# Sequence edits to a minibinder against a bacterial pleckstrin homology domain protein

The target is a bacterial pleckstrin homology domain-containing protein from Actinomycetes.

Target sequence: MADIRLTDGHLEVALTRREKIAGLLGDLRVPVAAIGHVDVVDNAFDAVRGLRAPGLAIPGLTRVGTWRGRGRRTFVVARAGQPALVVDLEGQRYDRLVLSTTDAASLRDRLRAAVR

Starting binder sequence: ERYFRNFDLDDDERRDFFRMLRREGISARELYRMLRRIARENGAEGHLREAQRLARRYKRFAEEADEDEDEFD

Predicted starting complex, target first:
């Protein structure tokens, strides 16, 4: 379950240790000023494009890790059967975050308010 | 496609991952054991040599980071 926190003008995404190791992912902290667009999608896998890169993929169930293509990089923690928060970023190591969570709509509204 | 895909981290991705491991207090041996368990659970044991190489690289990273901290003692 993705835990999103806003601290000192930054967005932090907290994953479990197992999720980070399975996905070969580090801690994620990005400035709120870098957020360009925030939305919710019903099917997280539709928001994930590009070639698979380091991480874990179980077809139809789970994608955890980094997806790359055409110089773009997506931070992915996606599960079947859950809506996903999609965060587009500018000037960051990742261009997009795709995060399955049951609270996606509430988080979208909070992030949109924080971006102004 | 049930598997760890690969361990093809670029320099920035690897540095971020290694900093996370160090912050969590995860040793290189623990990292390898966790990767092996995940690989076995998902039928991805063909990647264990790569997992071992990643763990050895992490061991060197952690030793260098400890040396830098000792310089300020």

Everything that follows is computed rather than measured: the structures are models, and each outcome is a model's estimate of binding, judged from the predicted interface.

## R5K and D10A

The first mutant changes two residues of the binder's N-terminal loop, R5 to lysine and D10 to alanine, and is predicted to be neutral against the incumbent, here the starting design. Binder R5 lies against the target's R52, a pairing of like charges. K5 keeps the positive charge, rests on R52 and A53, and pairs through its backbone with G55. D10 forms a salt bridge with the target's R73, which alanine cannot do, but the binder's D12 now forms one with R73 instead. That replacement may be why the loss costs so little. The incumbent stays.

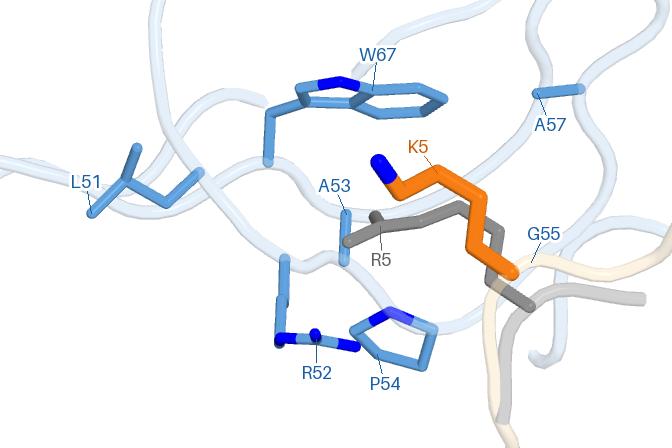
Close-up of R5K, with the old side chain in gray, the new one in orange and target residues including R52, A53 and G55 in blue. Only one of the repeated predictions is pictured each time, with dashes for its possible hydrogen bonds; the discussion ignores those that don't recur across predictions.

## R5F and L54F

This mutant places phenylalanine at loop position 5 and at position 54 in helix 3, and it is more likely to bind, by the model. Where R5 sat beside the like-charged R52, F5 lies against the target's A22 and L56. F54 settles on the target's L24, which L54 only grazed. Nearby, the binder's F4 gains a backbone pairing with A57, while R23 loses its salt bridge with D27. A plausible reason for the gain is that nonpolar rings suit these nonpolar target residues better than a charged side chain or a looser leucine. The two edits are not separated, so neither can claim the credit. Both are carried forward in the new incumbent.

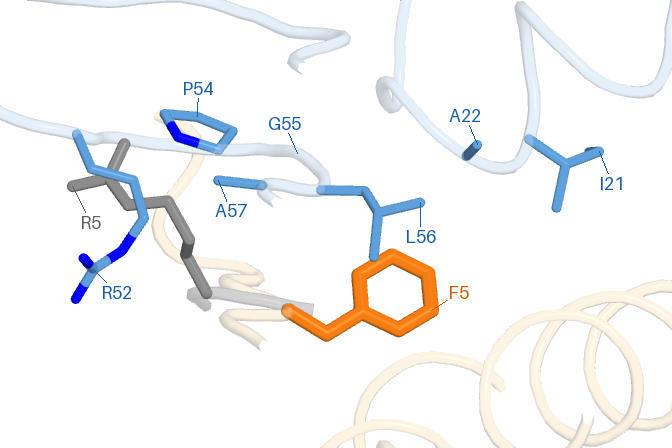
Close-up of R5F, with target residues including A22, R52 and L56.

## F4Y and F7K

Two neighboring loop phenylalanines change here, F4 to tyrosine and F7 to lysine, and the mutant is predicted to weaken binding greatly. In the incumbent, F4 rests on the target's R52 and A57 and pairs with A57 through its backbone, while F7 covers L24. In the mutant, the backbone of Y4 pairs with G55 instead, and K7 finds no lasting contact. F5 also loses A22 and L56, although the binder's Y3 picks up new contacts with A22 and G55. Lysine's charge is a poor replacement for a ring on nonpolar L24, which probably contributes to the fall, but F4Y changes at the same time. Neither edit is kept.

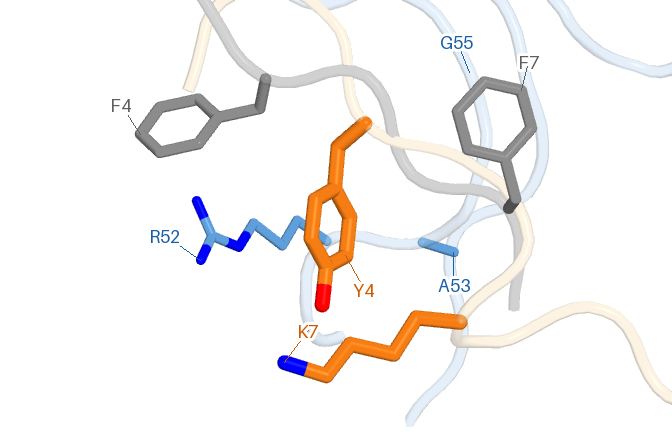
Close-up of F4Y and F7K, the old binder laid onto the new pose, with the target's R52, A53 and G55.

## E24Q and F54Y

The next mutant turns E24, in helix 1, into glutamine and F54, in helix 3, into tyrosine; it is predicted to be deleterious. E24 forms salt bridges with the target's R17 and K20. Q24 keeps only a hydrogen bond to R17, since its amide is uncharged. F54 lies on L24, and Y54 loses that contact. The binder's R23 regains a salt bridge with the target's D27, evidently without making up the difference. Losing a negative charge between two basic residues is a likely part of the cost, though the share due to F54Y is unknown. The incumbent keeps E24 and F54.

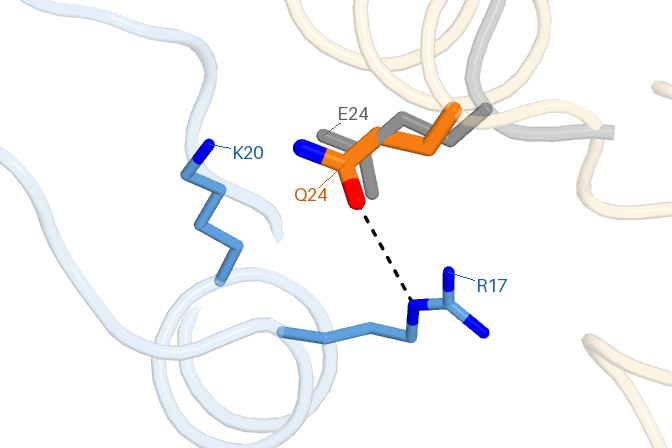
Close-up of E24Q, with the target's R17 and K20.

## L21M and L35P

With L21 in helix 1 changed to methionine and L35 in helix 2 changed to proline, binding is predicted to diminish sharply. L21 makes only light contact with the target's I21, and M21 makes none that lasts. P35 still meets I21, so the direct contact at that position survives. The changes around it are wider: the binder's I38 leaves I21, M34 moves from R17 to R18, and E24 loses its salt bridge with R17. Proline fits poorly inside a helix, so a disturbed helix 2 is a reasonable explanation, although L21M is not tested apart from it. Both leucines remain in the incumbent.

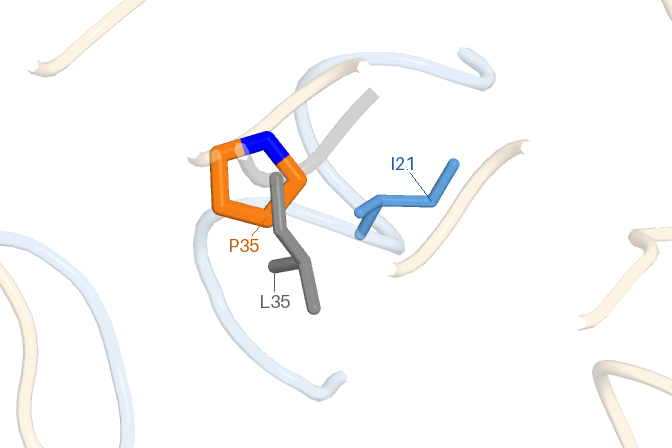
Close-up of L35P, with the target's I21.

## F4Y and N42F

F4Y returns, now paired with phenylalanine in place of N42 in helix 2, and this mutant is predicted to strengthen binding. Y4 retains the backbone pairing with the target's A57, and its side chain moves from R52 and A57 to I58 and P59. N42 rests on I58 alone, while F42 spreads over L56, I58 and L61. A large nonpolar ring in place of a small polar amide suits that nonpolar strand surface, which may explain much of the gain, though the pair is scored together. The incumbent now carries Y4 and F42.

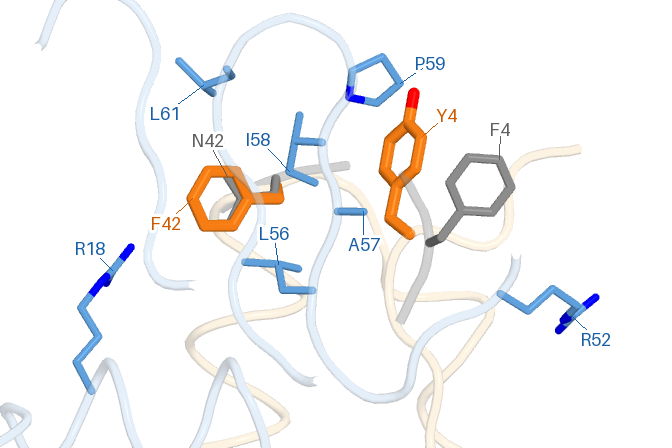
Close-up of F4Y and N42F, with target residues including L56, A57, I58, P59 and L61.

## E13Q and F17Q

Both edits fall in helix 1 and both introduce glutamine, at E13 and at F17. The mutant is far less likely to bind, by the model. E13 holds salt bridges with the target's R68 and R73, and Q13 keeps no lasting contact. F17 sits among I21, L24 and L25. Q17 stays on L24 and its side chain hydrogen-bonds to the backbone of K20 and L25, but it gives up the nonpolar contact with I21 and L25. The likeliest reading is that those hydrogen bonds do not repay the lost charge and the lost ring, in proportions this mutant cannot show. The incumbent is unchanged.

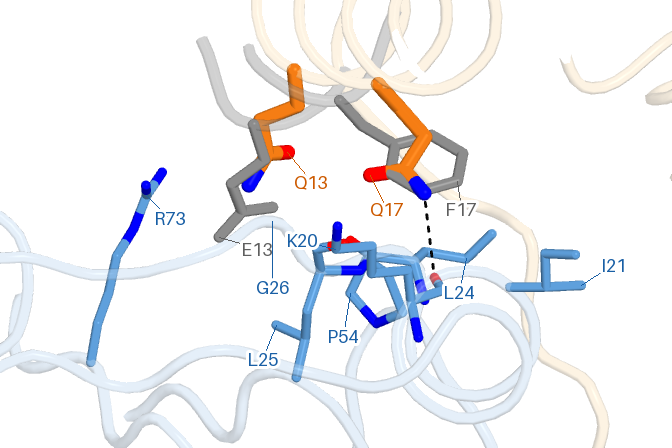
Close-up of F17Q and E13Q, with target residues including I21, L24, L25 and R73.

## L21V and E41L

Here L21 in helix 1 becomes valine and E41 in helix 2 becomes leucine, and the model expects weaker binding. The light touch of L21 on the target's I21 disappears with the shorter valine. E41 forms a salt bridge with the target's R18, and L41 reaches nothing steadily. The binder's L31 also loses its contact with I21. Leucine has no charge to offer R18, so the missing salt bridge probably accounts for some of the decline, with L21V a possible contributor. Neither edit is carried forward.

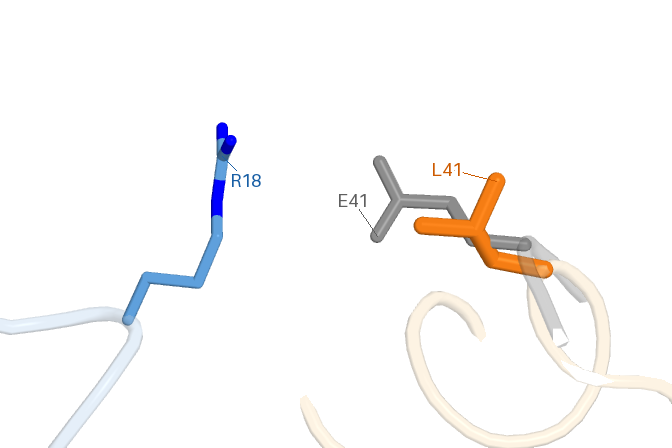
Close-up of E41L, with the target's R18.

## F17H and L21F

Position 17 now receives histidine while L21, one helical turn along, receives phenylalanine, and the combination is predicted to be strongly deleterious. H17 keeps contact with the target's L24 and its side chain hydrogen-bonds to that residue's backbone, but it leaves I21 and L25. F21 does gain a firm contact with I21. Elsewhere the binder's F7 comes away from L24 and Y4 from I58. Histidine is smaller and more polar than phenylalanine, so it likely fills this nonpolar site less well, and the new ring at 21 does not compensate. The incumbent keeps F17 and L21.

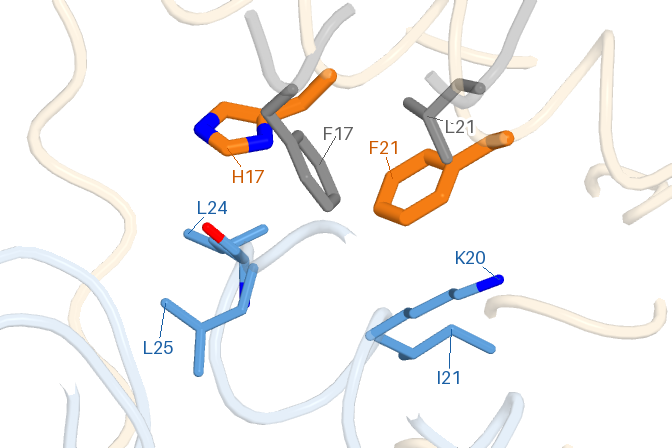
Close-up of F17H and L21F, with the target's K20, I21, L24 and L25.

## F5Y and D10E

Two conservative loop edits, F5 to tyrosine and D10 to glutamate, leave predicted binding essentially where it was. Y5 keeps all the contacts of F5, with the target's A22, G55 and L56, and its side chain adds a hydrogen bond to the backbone of I21. E10 holds the salt bridge with R73 and adds one with R68. On contacts alone a gain might be expected, and nothing in them explains its absence. The incumbent retains F5 and D10.

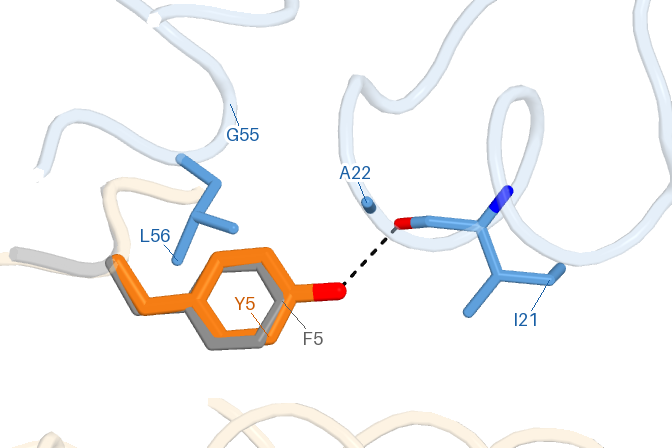
Close-up of F5Y, with the target's I21, A22, G55 and L56.

## L9F and E13D

This mutant enlarges L9 in the loop to phenylalanine and shortens E13 in helix 1 to aspartate; it is predicted to bind less well. F9 rests on the same target residues as L9, L24 and P54. D13 keeps the salt bridge with R73 but exchanges R68 for R93, and F5 loses G55. The shorter acid's loss of R68 may matter, but the contacts are so nearly balanced that they do not settle the cause. The incumbent continues with L9 and E13.

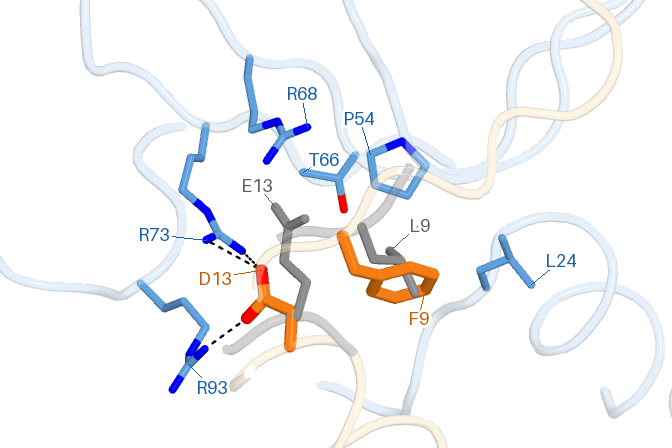
Close-up of E13D and L9F, with target residues including L24, P54, R68, R73 and R93.

## F5L and D16N

Leucine replaces F5 in the loop and asparagine replaces D16 in helix 1, and the model sees no real change. L5 remains on the target's L56 but leaves A22 and G55. N16, without a charge, gives up the salt bridge with R93 and only brushes it. Both edits thin the interface, yet the prediction holds. Leucine is still nonpolar, which may be enough at position 5. With no improvement, neither edit is adopted.

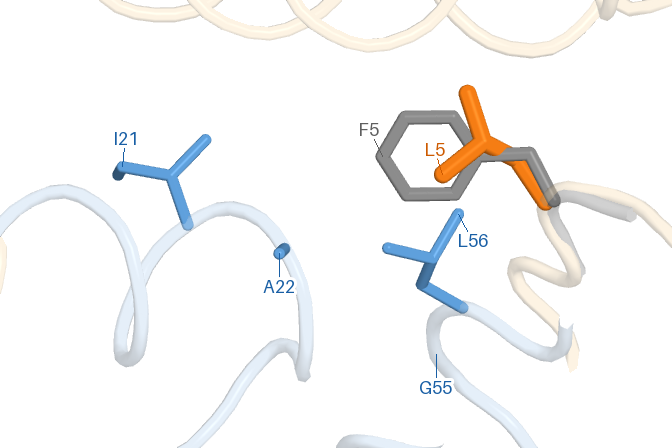
Close-up of F5L, with the target's I21, A22, G55 and L56.

## F17Q and L35F

Glutamine is tried again at position 17, this time with L35 in helix 2 changed to phenylalanine, and predicted binding falls steeply. Q17 behaves as before, hydrogen-bonding through its side chain to the backbone of the target's K20 and L25 and touching L24, but not I21. F35 keeps I21 and adds L24, while I38 loses I21. Since F17Q accompanies a large loss with two different partners, the polar side chain is a likely common cause, though L35F may add to it. The incumbent is retained.

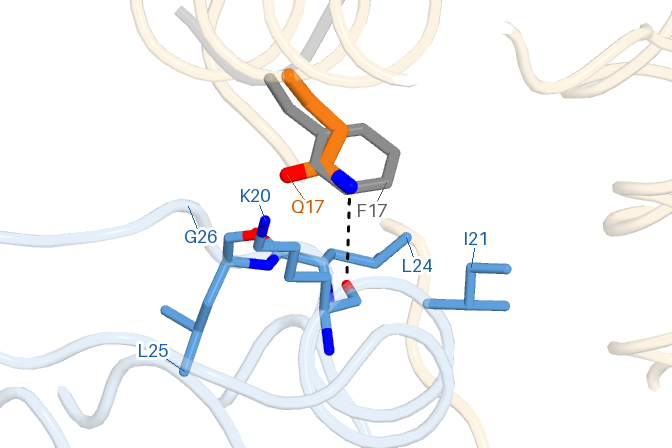
Close-up of F17Q, with target residues including K20, I21, L24 and L25.

## Y4F and F17Y

A hydroxyl is removed at loop position 4 and one is added at position 17 in helix 1; the mutant is predicted to be neutral. F4 reproduces the contacts of Y4, with the backbone pairing to the target's A57 and the side chain on I58 and P59. Y17 stays on L24 and L25, leaves I21, and gains a side-chain hydrogen bond to the backbone of K20. Each position keeps its large aromatic ring, a plausible reason for the steady outcome. The incumbent keeps Y4 and F17.

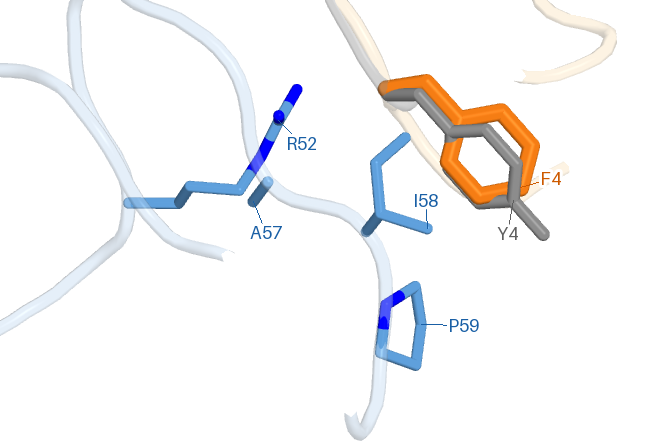
Close-up of Y4F, with the target's R52, A57, I58 and P59.

## Y3A and A44L

One side chain shrinks and another grows: Y3 in the loop becomes alanine and A44 in helix 3 becomes leucine. Together they are predicted to boost binding. Y3 has no lasting contact in the incumbent, whereas A3 sits against the target's I58. L44 reaches L56 and I58, but only lightly. Y4 shifts from I58 and P59 to A57. Small nonpolar additions near I58 may help, but the contact changes are modest and do not show which edit matters more. Both enter the new incumbent.

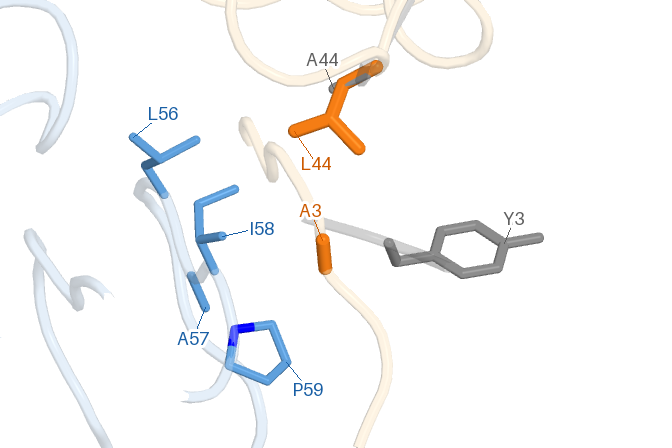
Close-up of Y3A and A44L, the old binder laid onto the new pose, with the target's L56, A57, I58 and P59.

## R2M and L35M

Methionine replaces R2 near the N-terminus and L35 in helix 2, and the mutant is predicted to be on a par with the incumbent. Both R2 and M2 merely skim the target's A57 and P59. M35 has a lighter hold on I21 than L35 does. Methionine is nonpolar and similar in size to leucine, which probably makes it an acceptable stand-in at position 35. The incumbent does not change.

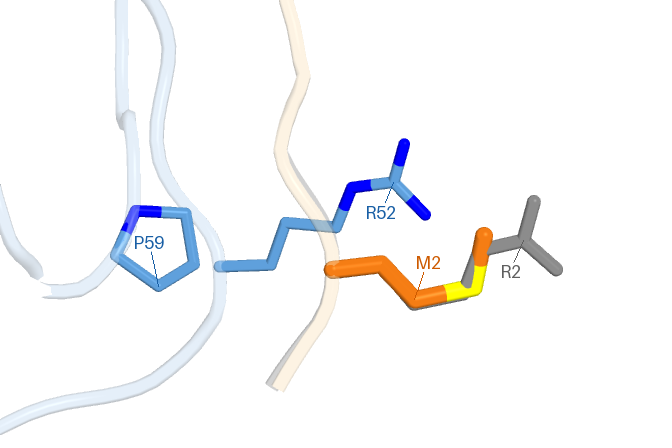
Close-up of R2M, with the target's R52 and P59.

## Y4I and F7W

In this loop mutant Y4 becomes isoleucine and F7 becomes tryptophan, and the prediction is for weaker binding. In the incumbent, the side chain of Y4 hydrogen-bonds to the backbone of the target's A53 and rests on A57. I4 keeps the backbone pairing with A57, but its side chain lies on R52 and cannot form the hydrogen bond. W7 still covers L24, and N6 loses A53. The poorer cover of A57 may contribute, but the bulkier ring at 7 cannot be excluded. Y4 and F7 stay.

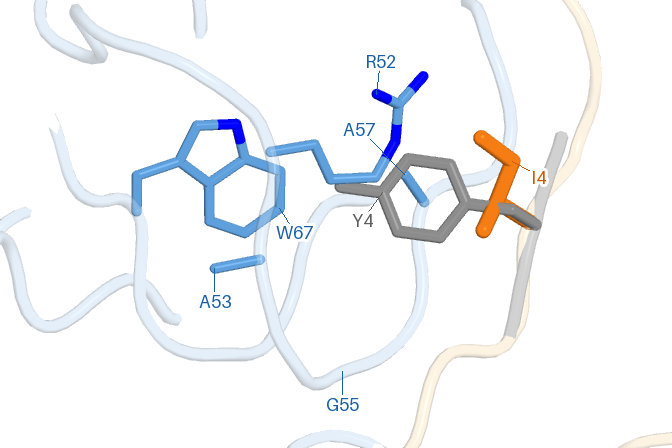
Close-up of Y4I, with target residues including R52, A53, G55 and A57.

## Y4R and F5L

Arginine at position 4 and leucine at position 5 give a mutant predicted to be neutral. R4 loses the side-chain hydrogen bond to the backbone of A53, yet keeps the backbone pairing with A57 and still lies against that residue. L5 again holds L56 and drops A22 and G55. The long arginine side chain can still cover A57, which may be why the change is tolerated. The lost hydrogen bond therefore seems dispensable here. The incumbent stands.

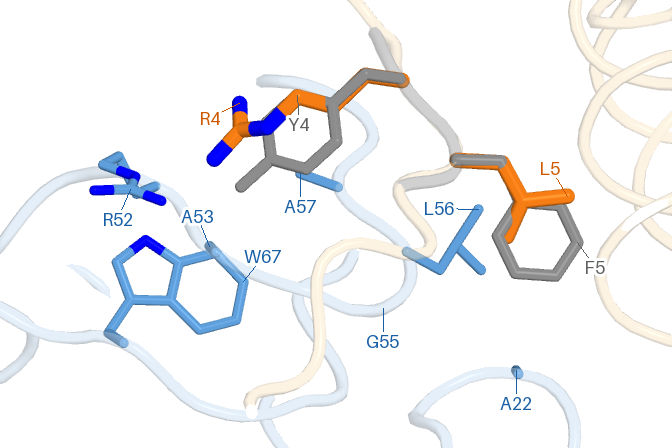
Close-up of Y4R and F5L, with target residues including A22, A53, G55, L56 and A57.

## E1D and R2H

At the very start of the loop, E1 becomes aspartate and R2 becomes histidine, and predicted binding is unaffected. E1 rests on the target's P59, and the shorter D1 only skims it. H2 has the same faint contact with A57 and P59 as R2. These residues touch the target so lightly that small changes in size or charge probably matter little. The incumbent is kept.

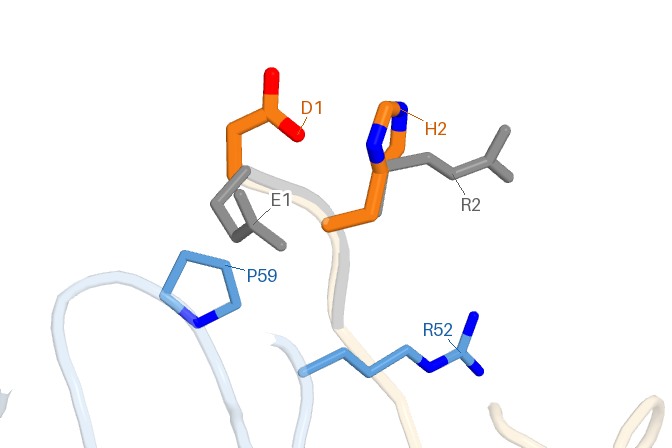
Close-up of E1D and R2H, with the target's R52 and P59.

## The best design

The best design is the mutant that introduced Y3A and A44L on top of R5F, L54F, F4Y and N42F. It is predicted to bind far better than the starting design.

Final binder sequence: ERAYFNFDLDDDERRDFFRMLRREGISARELYRMLRRIAREFGLEGHLREAQRFARRYKRFAEEADEDEDEFD

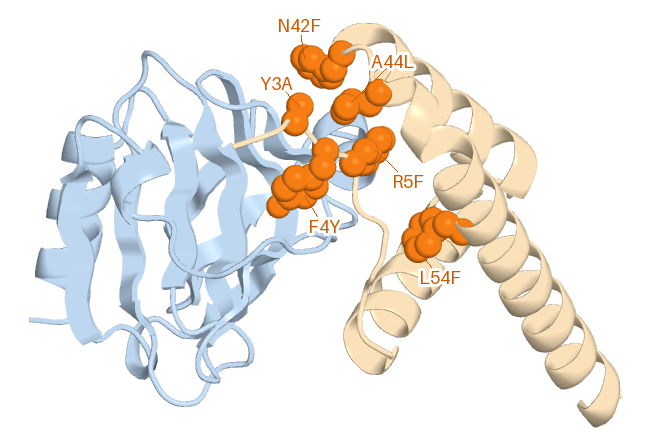
The whole final complex, with the target in pale blue, the binder in pale orange and the side chains that differ from the start as orange spheres.

## What this target wants from a binder

The predictions favor a nonpolar core bordered by acids. At its center is position 17, where a large aromatic ring meets the target's I21, L24 and L25. Phenylalanine is best supported and tyrosine is tolerated, while every mutant with glutamine or histidine there falls far behind. Phenylalanine at 7 and 54 covers L24; lysine or tryptophan at 7 and tyrosine at 54 appear only in losing pairs. Position 5 favors a nonpolar or aromatic side chain, and phenylalanine, tyrosine and leucine rank alike. Phenylalanine at 42 suits L56 and I58, and since Y4F is neutral in its own pair, N42F probably contributes more than F4Y to their shared gain.

In helix 2, position 35 favors a flexible nonpolar side chain against I21: leucine or methionine, with proline best avoided and phenylalanine doubtful. L21 is best left alone, as all its replacements occur in losing pairs.

Around this core the target is rich in arginine and lysine. Acids are favored at 13, facing R68 and R73, at 24, facing R17 and K20, and at 41, facing R18, although each was changed only alongside another residue. The acids at 10 and 16 look less critical, since mutants lacking one or the other hold level. Positions 1 and 2 tolerate change and offer little leverage. Above all, the predictions advise against trading a well-placed ring for a polar side chain, even one that finds new hydrogen bonds, and against removing negative charge beside the target's basic residues without a replacement.